Client: How does a small protein grip a surface that mixes long, positively charged side chains with aromatic and greasy ones? That is the problem posed by this site on a DUF7344 domain-containing protein from Haloarculaceae.

The target sequence is: MERDDEGLTEDRIFTLLSMGRRRELLRAVDRLGGEATVGDVTNEIVTGEHGTDAGARARKTVYVSLHQTHLPRLVESGALVHDVHEKTVHLTERGDVLLAYLRFDPTAERAGLLSRVLRPGGRNRAK

The starting minibinder, 78 residues long, is: MREVTRADLEAILAELRAYYYRGNYKEGIREFKRFLEEFPELEPYFDESEFLDEDEDDEEIQELDLIAAIIFLEELLA

In silico complex, binder last:
């Protein structure tokens, strides 16, 4: 069986995206412009999970978990580059693929509702 | 004074791991801070100073601080 040497199969995509922290990590780097320090990424994730009232424990927990678990996995996949000396993470083209999966929502009721509203005939909510 | 060597990094890493194993988290952080003071060329590379709070009383937070120091040393040695 031939193996995809380019590294990012559909099965790997869904495995990588199965963890909420990895999804939030990718989103945080993207919101920060595609490159950011690990510290800034940590702050972004903490703010999204806890608002501005997060204590030191929340920030330190996220920081450690990124280094021990989630950054290594996304770096191994090629989705991020982690420059350990500059303490930065950089979103790659593969990372953009993962983000596209996160933005795609096949159950997007708002998009479907807009299509139905724009269509004459009064078919709004079924049931 | 003198530049840090790989042997210096390996020695402090082993020491911090020993503190971690024994649950002596505050002592480990104190020793790591002393190491950074001895080798100030490392300080720009460890820019998470909040992990160096010697006055922290919460043991779970102390543990996280020591883990962060160990990660730093492991990454330098990688």
């Amino acid at each position: 069986m031939e193996r995809d040497d380019e590294g990012l199969t559909e099965d790997r995509i869904f495995t990588l995206l199965s963890m909420g922290r990895r999804r939030e990590l990718l989103r945080a780097v993207d919101r920060l412009g595609g490159e950011a320090t690990v510290g800034d990424v940590t702050n972004e994730i903490v703010t999204g999970e806890h608002g501005t009232d997060a204590g030191a424990r929340a920030r330190k927990t996220v920081y450690v978990s990124l280094h021990q678990t989630h950054l290594p996995r996304l770096v191994e996949s090629g989705a991020l580059v982690h420059d350990v000396h500059e303490k930065t993470v950089h979103l790659t083209e593969r990372g953009d693929v993962l983000l596209a999966y996160l933005r795609f929502d096949p159950t997007a009721e708002r998009a479907g509702l807009l299509s139905r509203v724009l269509r004459p005939g009064g078919r709004n909510r079924a049931k | 004074m003198r530049e840090v060597t790989r042997a210096d990094l390996e020695a402090i890493l082993a020491e911090l791991r020993a503190y971690y194993y024994r649950g002596n988290y505050k002592e480990g952080i104190r020793e790591f801070k002393r190491f950074l003071e001895e080798f100030p060329e490392l300080e720009p590379y460890f820019d998470e100073s909040e992990f160096l709070d010697e006055d922290e009383d919460d043991e779970e937070i102390q543990e996280l601080d020591l883990i962060a120091a160990i990660i730093f040393l492991e990454e330098l040695l990688a």

Consultant: It begins with acidic side chains facing the target's Arg57, Arg59 and Lys60, and a helix lying across the target's Val64 and His67. All structures and outcomes here are computed, so real binding may differ. Each trial is compared with the incumbent, the best design so far.

Client: Does changing the binder's glutamate 48 to serine and leucine 64 to tyrosine hold the target more firmly?

Consultant: No, far less firmly, by prediction. Glu48 paired with the target's Arg59 and touched its Tyr63, while Leu64 nestled against its Lys60, Thr61 and Val64. The variant has no reliable docked arrangement, and either mutation could be responsible.

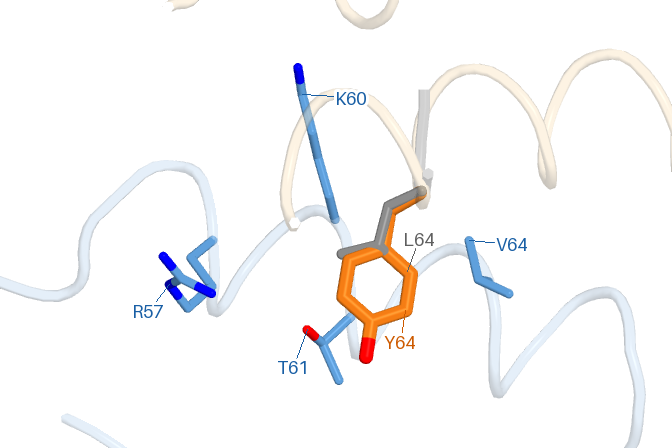
Leucine 64 to tyrosine beside target Arg57, Lys60, Thr61 and Val64, with the old side chain gray, the new one orange and target residues blue. Only one of the repeated predictions is pictured each time, with dashes for its possible hydrogen bonds; only those that persist from model to model count as bonds in the text.

Client: Do glutamate 60 to glutamine and leucine 64 to glutamate damage the interface?

Consultant: Yes, predicted binding suffers badly, and the binder's placement becomes uncertain. Glutamine cannot keep Glu60's salt bridge to the target's Arg57, and a charge at 64 probably suits the nonpolar contact with target Val64 poorly.

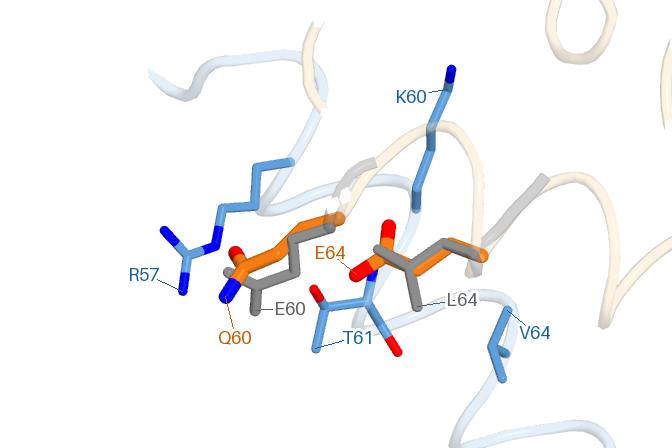
Leucine 64 to glutamate and glutamate 60 to glutamine, overlaid on the earlier pose near target Arg57, Lys60, Thr61 and Val64.

Client: Do tyrosine 45 to isoleucine and leucine 64 to methionine give the target a stronger partner?

Consultant: No, a much weaker one is expected, with no dependable pose. Tyr45 had a backbone hydrogen bond with the target's Lys87. Methionine is greasy but lacks leucine's branching, so shape may matter at 64, though the paired mutation clouds that inference.

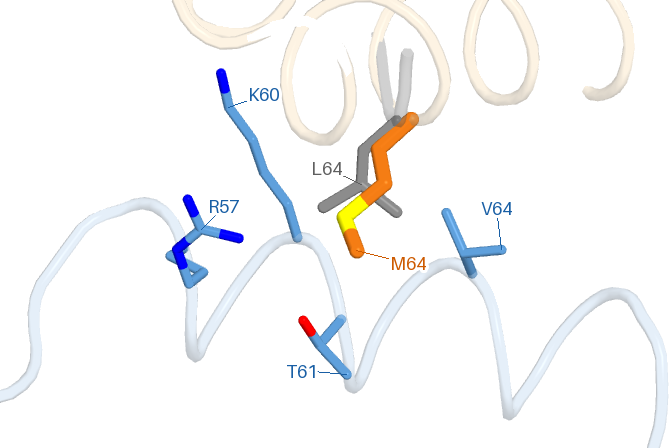
Leucine 64 to methionine near target Arg57, Lys60, Thr61 and Val64.

Client: Does alanine 68 to isoleucine make this a better binder?

Consultant: Yes, in the prediction, and it becomes the incumbent. Alanine only grazed the target's Tyr63, whereas isoleucine reaches its Lys60, Tyr63 and Val64, apparently filling spare room. The binder's Glu75 also gains a hydrogen bond to target His67 and a salt bridge to Lys87. In exchange, binder Glu48 leaves Tyr63, and Glu50 loses a backbone hydrogen bond with Lys60.

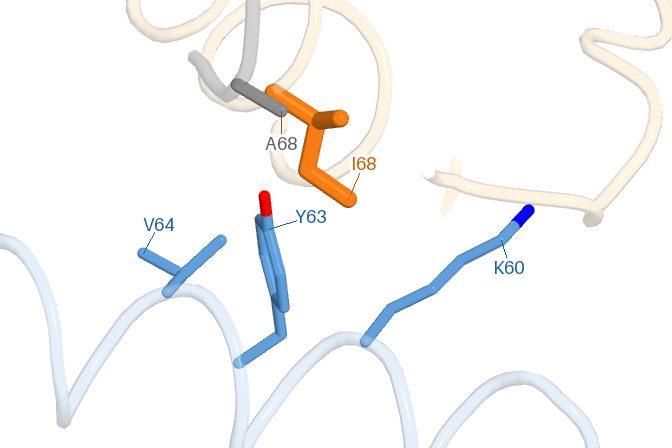
Alanine 68 to isoleucine beside target Lys60, Tyr63 and Val64.

Client: I'm considering ordering tyrosine 21 to arginine with tyrosine 45 to glutamine. Does that bind better or worse?

Consultant: Neither; it is predicted to be about the same, so the incumbent stays. Position 21 makes no lasting target contact either way. Gln45 turns a faint touch on the target's Lys87 into a backbone hydrogen bond, without evident benefit.

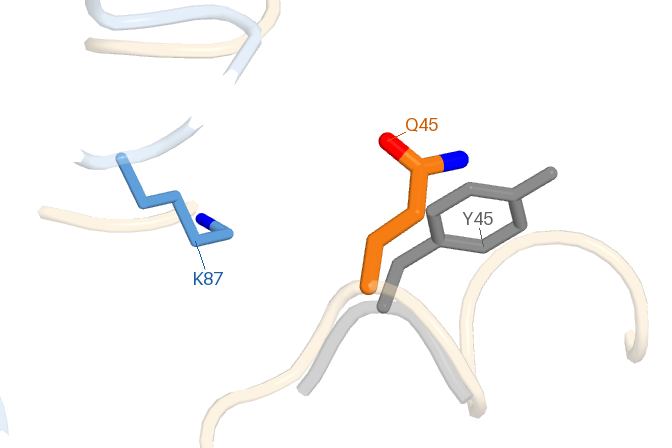
Tyrosine 45 to glutamine near target Lys87.

Client: Is the target held more firmly with glutamate 48 to threonine, aspartate 65 to glutamine and isoleucine 68 to methionine?

Consultant: No, the modelled hold is far weaker, with no convincing pose. These mutations remove the acids paired with the target's Arg59 and Lys60 and reshape the side chain against its Tyr63 and Val64. Their separate costs are unknown.

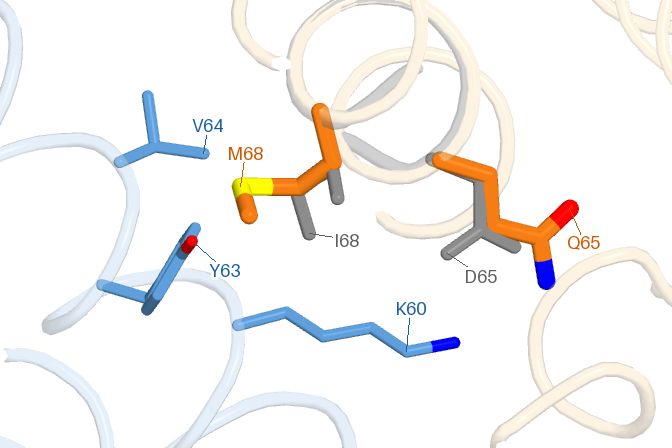
Isoleucine 68 to methionine and aspartate 65 to glutamine, overlaid on the earlier pose near target Lys60, Tyr63 and Val64.

Client: Does glutamate 75 to tryptophan harm the interface?

Consultant: Yes, binding likely suffers. Tryptophan lies against the target's His67, His82, Val84 and Lys87, but gives up the hydrogen bond to His67 and the salt bridge to Lys87. Broader contact seems a poor substitute for those polar interactions, even with binder Tyr45 regaining its backbone bond.

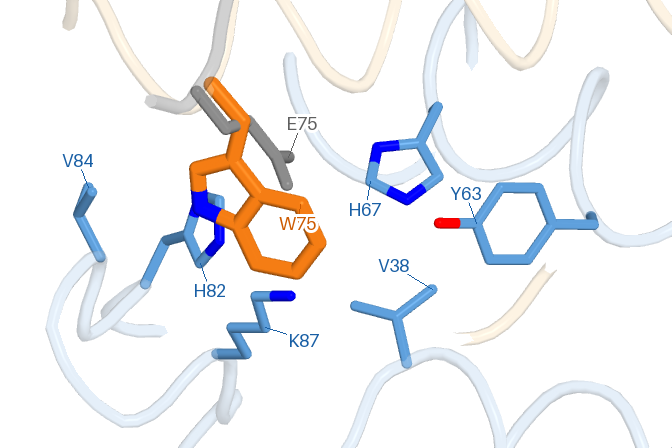
Glutamate 75 to tryptophan among target His67, His82, Val84 and Lys87.

Client: Would glutamate 48 to arginine with glutamate 50 to tyrosine make a stronger partner?

Consultant: No, a comparable one is predicted. Position 48 loses its salt bridge to the target's Arg59. Tyr50, replacing a glutamate that made little contact, rests on target Arg59 and Tyr63 and forms a backbone hydrogen bond with Lys60. Loss and gain may cancel.

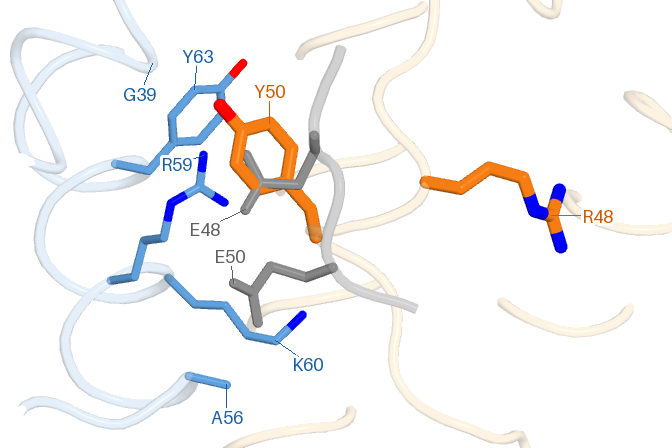
Glutamate 50 to tyrosine and glutamate 48 to arginine near target Arg59, Lys60 and Tyr63.

Client: Do glutamate 48 to tryptophan and alanine 78 to lysine improve the binder?

Consultant: No, predicted binding is essentially unchanged. Trp48 finds no stable contact, and Lys78 only brushes the target's Val84 and His85, much as alanine brushed Val84. Glu48's salt bridge to target Arg59 looks dispensable here.

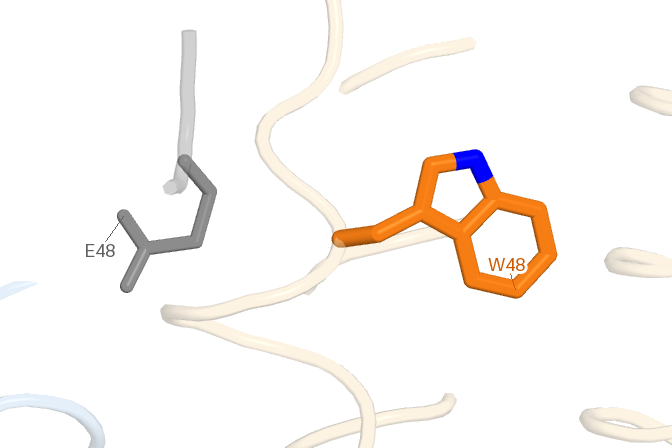
Glutamate 48 to tryptophan, with the old binder overlaid on the new pose and no target residue close enough to show.

Client: Should I expect better or worse binding from glutamate 60 to glutamine, leucine 64 to tyrosine and isoleucine 71 to tyrosine?

Consultant: Far worse, and no trustworthy pose emerges. The charge facing the target's Arg57 disappears, while large rings replace the compact side chains against its Val64 and His67. Crowding is plausible, but no single mutation can be blamed.

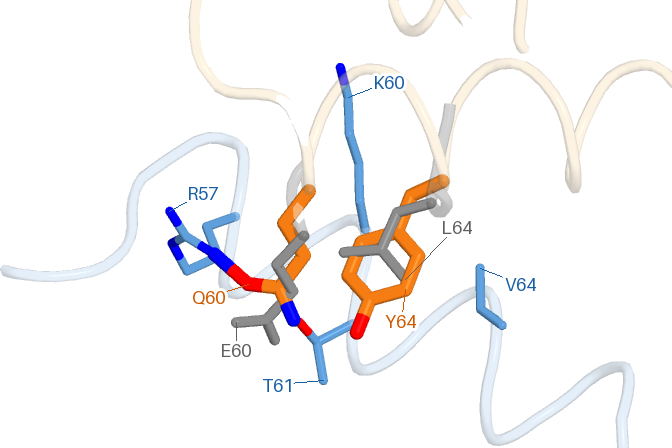
Leucine 64 to tyrosine and glutamate 60 to glutamine near target Arg57, Lys60, Thr61 and Val64.

Client: Do aspartate 65 to serine and glutamate 75 to glutamine tighten the grip?

Consultant: No, the predicted grip loosens. Ser65 hydrogen bonds to the target's Lys60, and Gln75 keeps the contacts with its His67 and Val84, but the salt bridges to Lys60 and Lys87 are gone. That suggests charge matters at one or both positions.

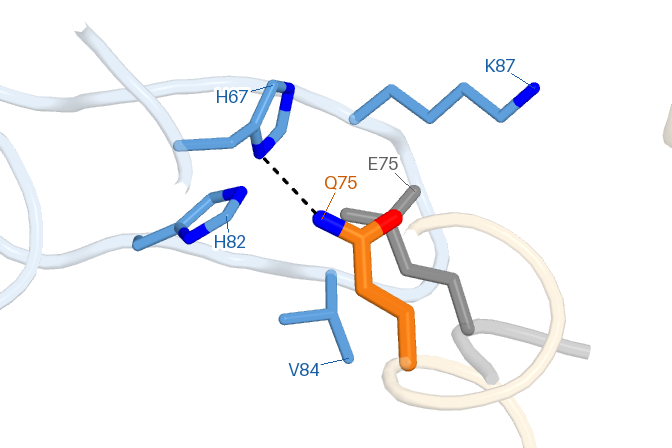
Glutamate 75 to glutamine near target His67, His82, Val84 and Lys87.

Client: Do tyrosine 21 to arginine, tyrosine 45 to glutamine and serine 49 to isoleucine damage the interface?

Consultant: No, binding likely benefits, and all three enter the incumbent. Ser49 had no consistent contact, whereas Ile49 leans on the target's Tyr63 and makes a backbone hydrogen bond with its Arg59. The other two mutations make no steady contact and were neutral together earlier, which points to the isoleucine.

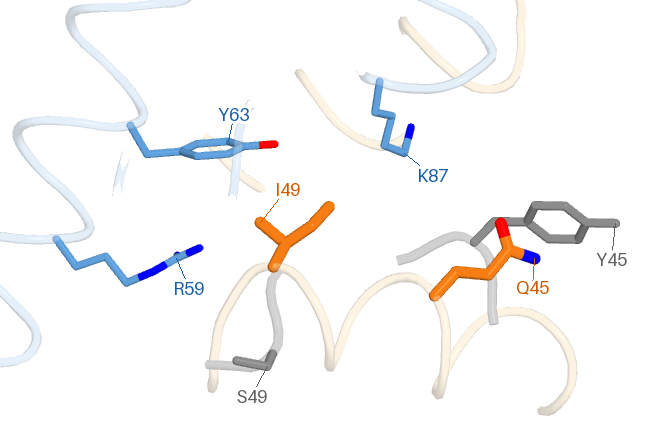
Serine 49 to isoleucine and tyrosine 45 to glutamine near target Arg59, Tyr63 and Lys87.

Client: Does the target get a stronger partner from isoleucine 12 to methionine and tyrosine 19 to phenylalanine?

Consultant: No, a weaker one is predicted. Both sit in the binder's first helix, without steady target contact before or after, so the contacts offer no explanation.

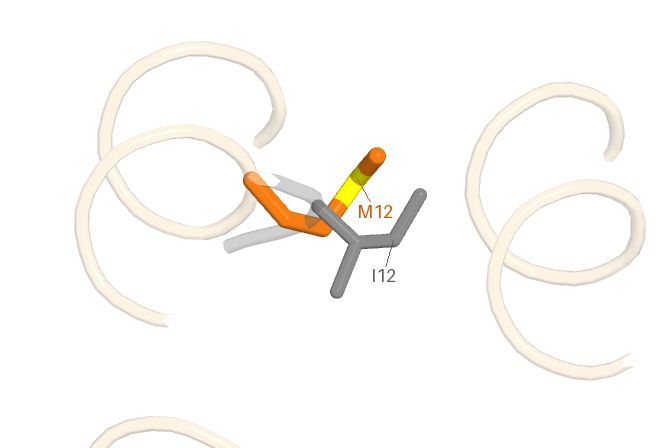
Isoleucine 12 to methionine, with no target residue close enough to show.

Client: Does leucine 64 to phenylalanine make a better binder?

Consultant: No, a far worse one by prediction. Phenylalanine touches the same target residues, Lys60, Thr61 and Val64, so lost contacts don't explain it. This mutation stands alone, and every earlier replacement here also accompanied a large drop. I infer that the spot needs leucine's particular size and shape.

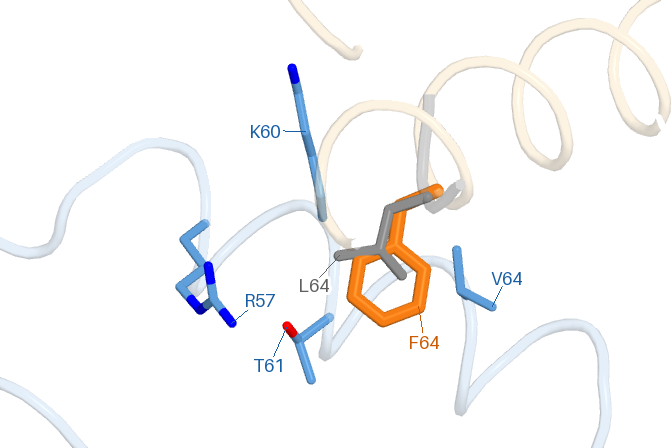
Leucine 64 to phenylalanine beside target Arg57, Lys60, Thr61 and Val64.

Client: If I order glutamate 50 to tryptophan with aspartate 65 to tryptophan, does binding rise or fall?

Consultant: It is expected to fall sharply, with no settled pose. In the incumbent, these acids pair with the target's Arg59 and Lys60 respectively. Lost charge, added bulk or both could be the cause.

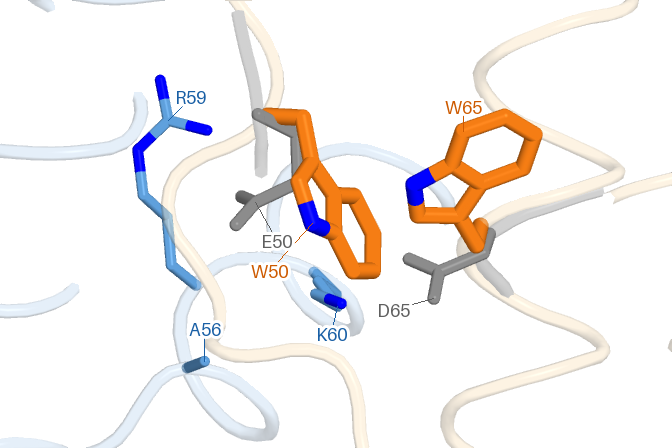
Glutamate 50 and aspartate 65 to tryptophan, overlaid on the earlier pose near target Ala56, Arg59 and Lys60.

Client: Does glutamate 75 to lysine hold the target more firmly?

Consultant: No, much less firmly in the model. Lysine still touches the target's Val84 but loses the bonds to its His67 and Lys87, and probably repels the latter. New hydrogen bonds from binder Gln45 and Glu48 don't compensate. With the tryptophan and glutamine results, this argues for negative charge at 75.

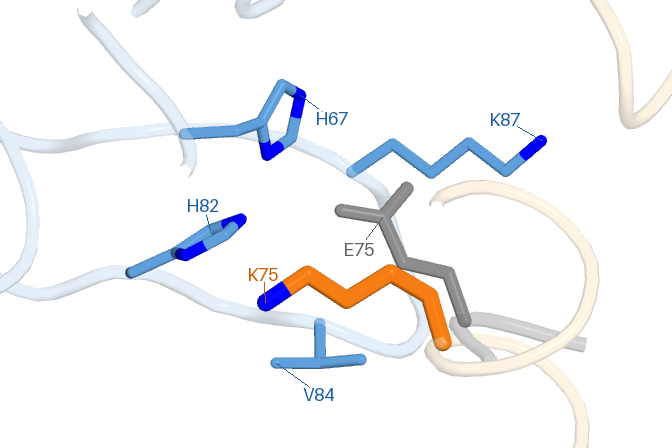
Glutamate 75 to lysine near target His67, His82, Val84 and Lys87.

Client: Does glutamate 60 to tyrosine hurt the interface?

Consultant: No, binding likely holds, though the incumbent stays. Tyrosine trades the salt bridge with the target's Arg57 for packing against that arginine and a hydrogen bond to its Thr61. Charge appears optional here when other contacts replace it.

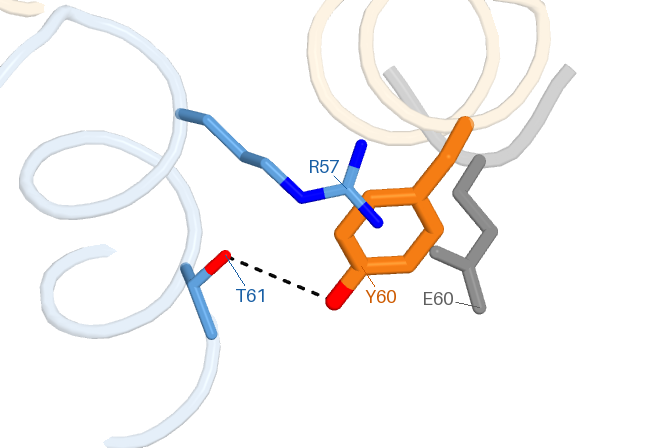
Glutamate 60 to tyrosine beside target Arg57 and Thr61.

Client: Do glutamate 50 to aspartate, glutamate 60 to aspartate and isoleucine 67 to valine yield a stronger partner?

Consultant: No, the computed partner is weaker. The salt bridges to the target's Arg59 and Arg57 survive, as does contact with its Val64, but position 50 no longer rests on target Lys60. Each side chain is a carbon shorter, so the fit may be looser overall.

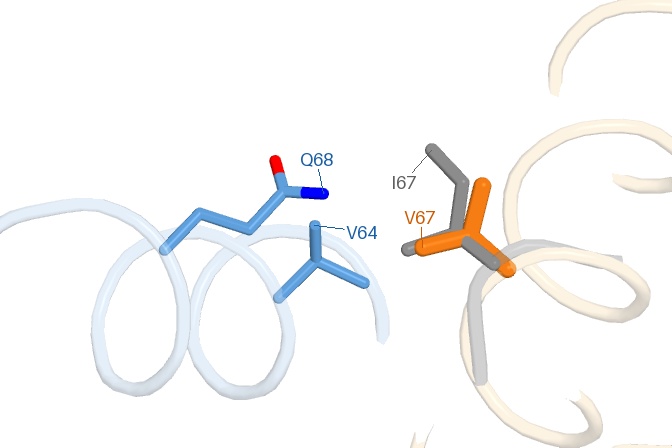
Isoleucine 67 to valine near target Val64 and Gln68.

Client: Do isoleucine 12 to methionine and phenylalanine 72 to valine improve the binder?

Consultant: Yes, they are predicted to, and both are kept. Met12 has no steady target contact, and Val72 only skims the target's Lys87. However, binder Glu48 now hydrogen bonds to target Tyr63 and the backbone of Gly39, while binder Phe51 and Asp65 lose some contact with target Lys60. The smaller residue at 72 may let the loop resettle, but neither mutation is tested alone.

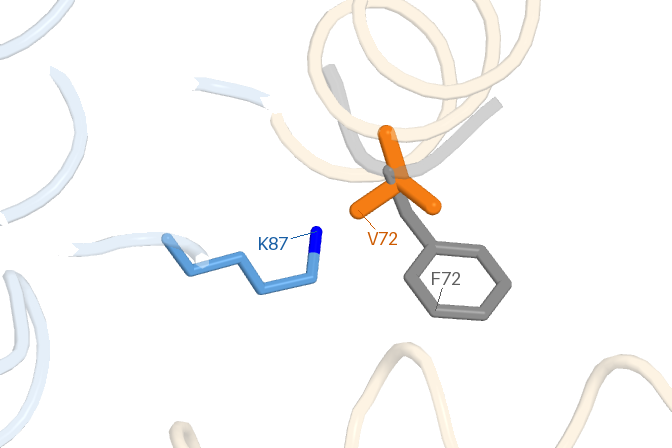
Phenylalanine 72 to valine near target Lys87.

Client: Which design comes out best?

Consultant: That one, carrying Met12, Arg21, Gln45, Ile49, Ile68 and Val72. Its predicted interface is confident, and its predicted binding far exceeds the starting design's.

Its sequence is: MREVTRADLEAMLAELRAYYRRGNYKEGIREFKRFLEEFPELEPQFDEIEFLDEDEDDEEIQELDLIIAIIVLEELLA

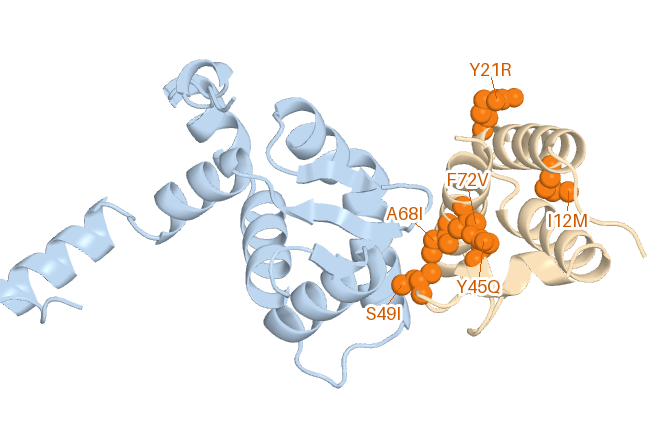
The final complex, with the target pale blue, the binder pale orange and side chains that differ from the start as orange spheres.

Client: What does this target want from a binder?

Consultant: The predictions favor branched, nonpolar side chains at the center. The binder's Leu64 and Ile68 cover the target's Val64 and the hydrocarbon stem of its Lys60, with binder Ile67 and Ile71 alongside. Binder Ile49 joins Ile68 against target Tyr63.

Around that center, they favor acids, most clearly binder Glu75 facing target His67 and Lys87. Binder Asp65 and Glu50 meet target Lys60 and Arg59, though the evidence for them comes from combined mutations. Position 60, facing target Arg57, accepts glutamate or tyrosine, and position 48 tolerated substitution in an earlier design.

They disfavor replacing Leu64, even with another greasy residue, removing or reversing the charge at 75, and shortening positions 50, 60 and 67 together. Added bulk looks most useful where a small residue leaves room, as at 49 and 68.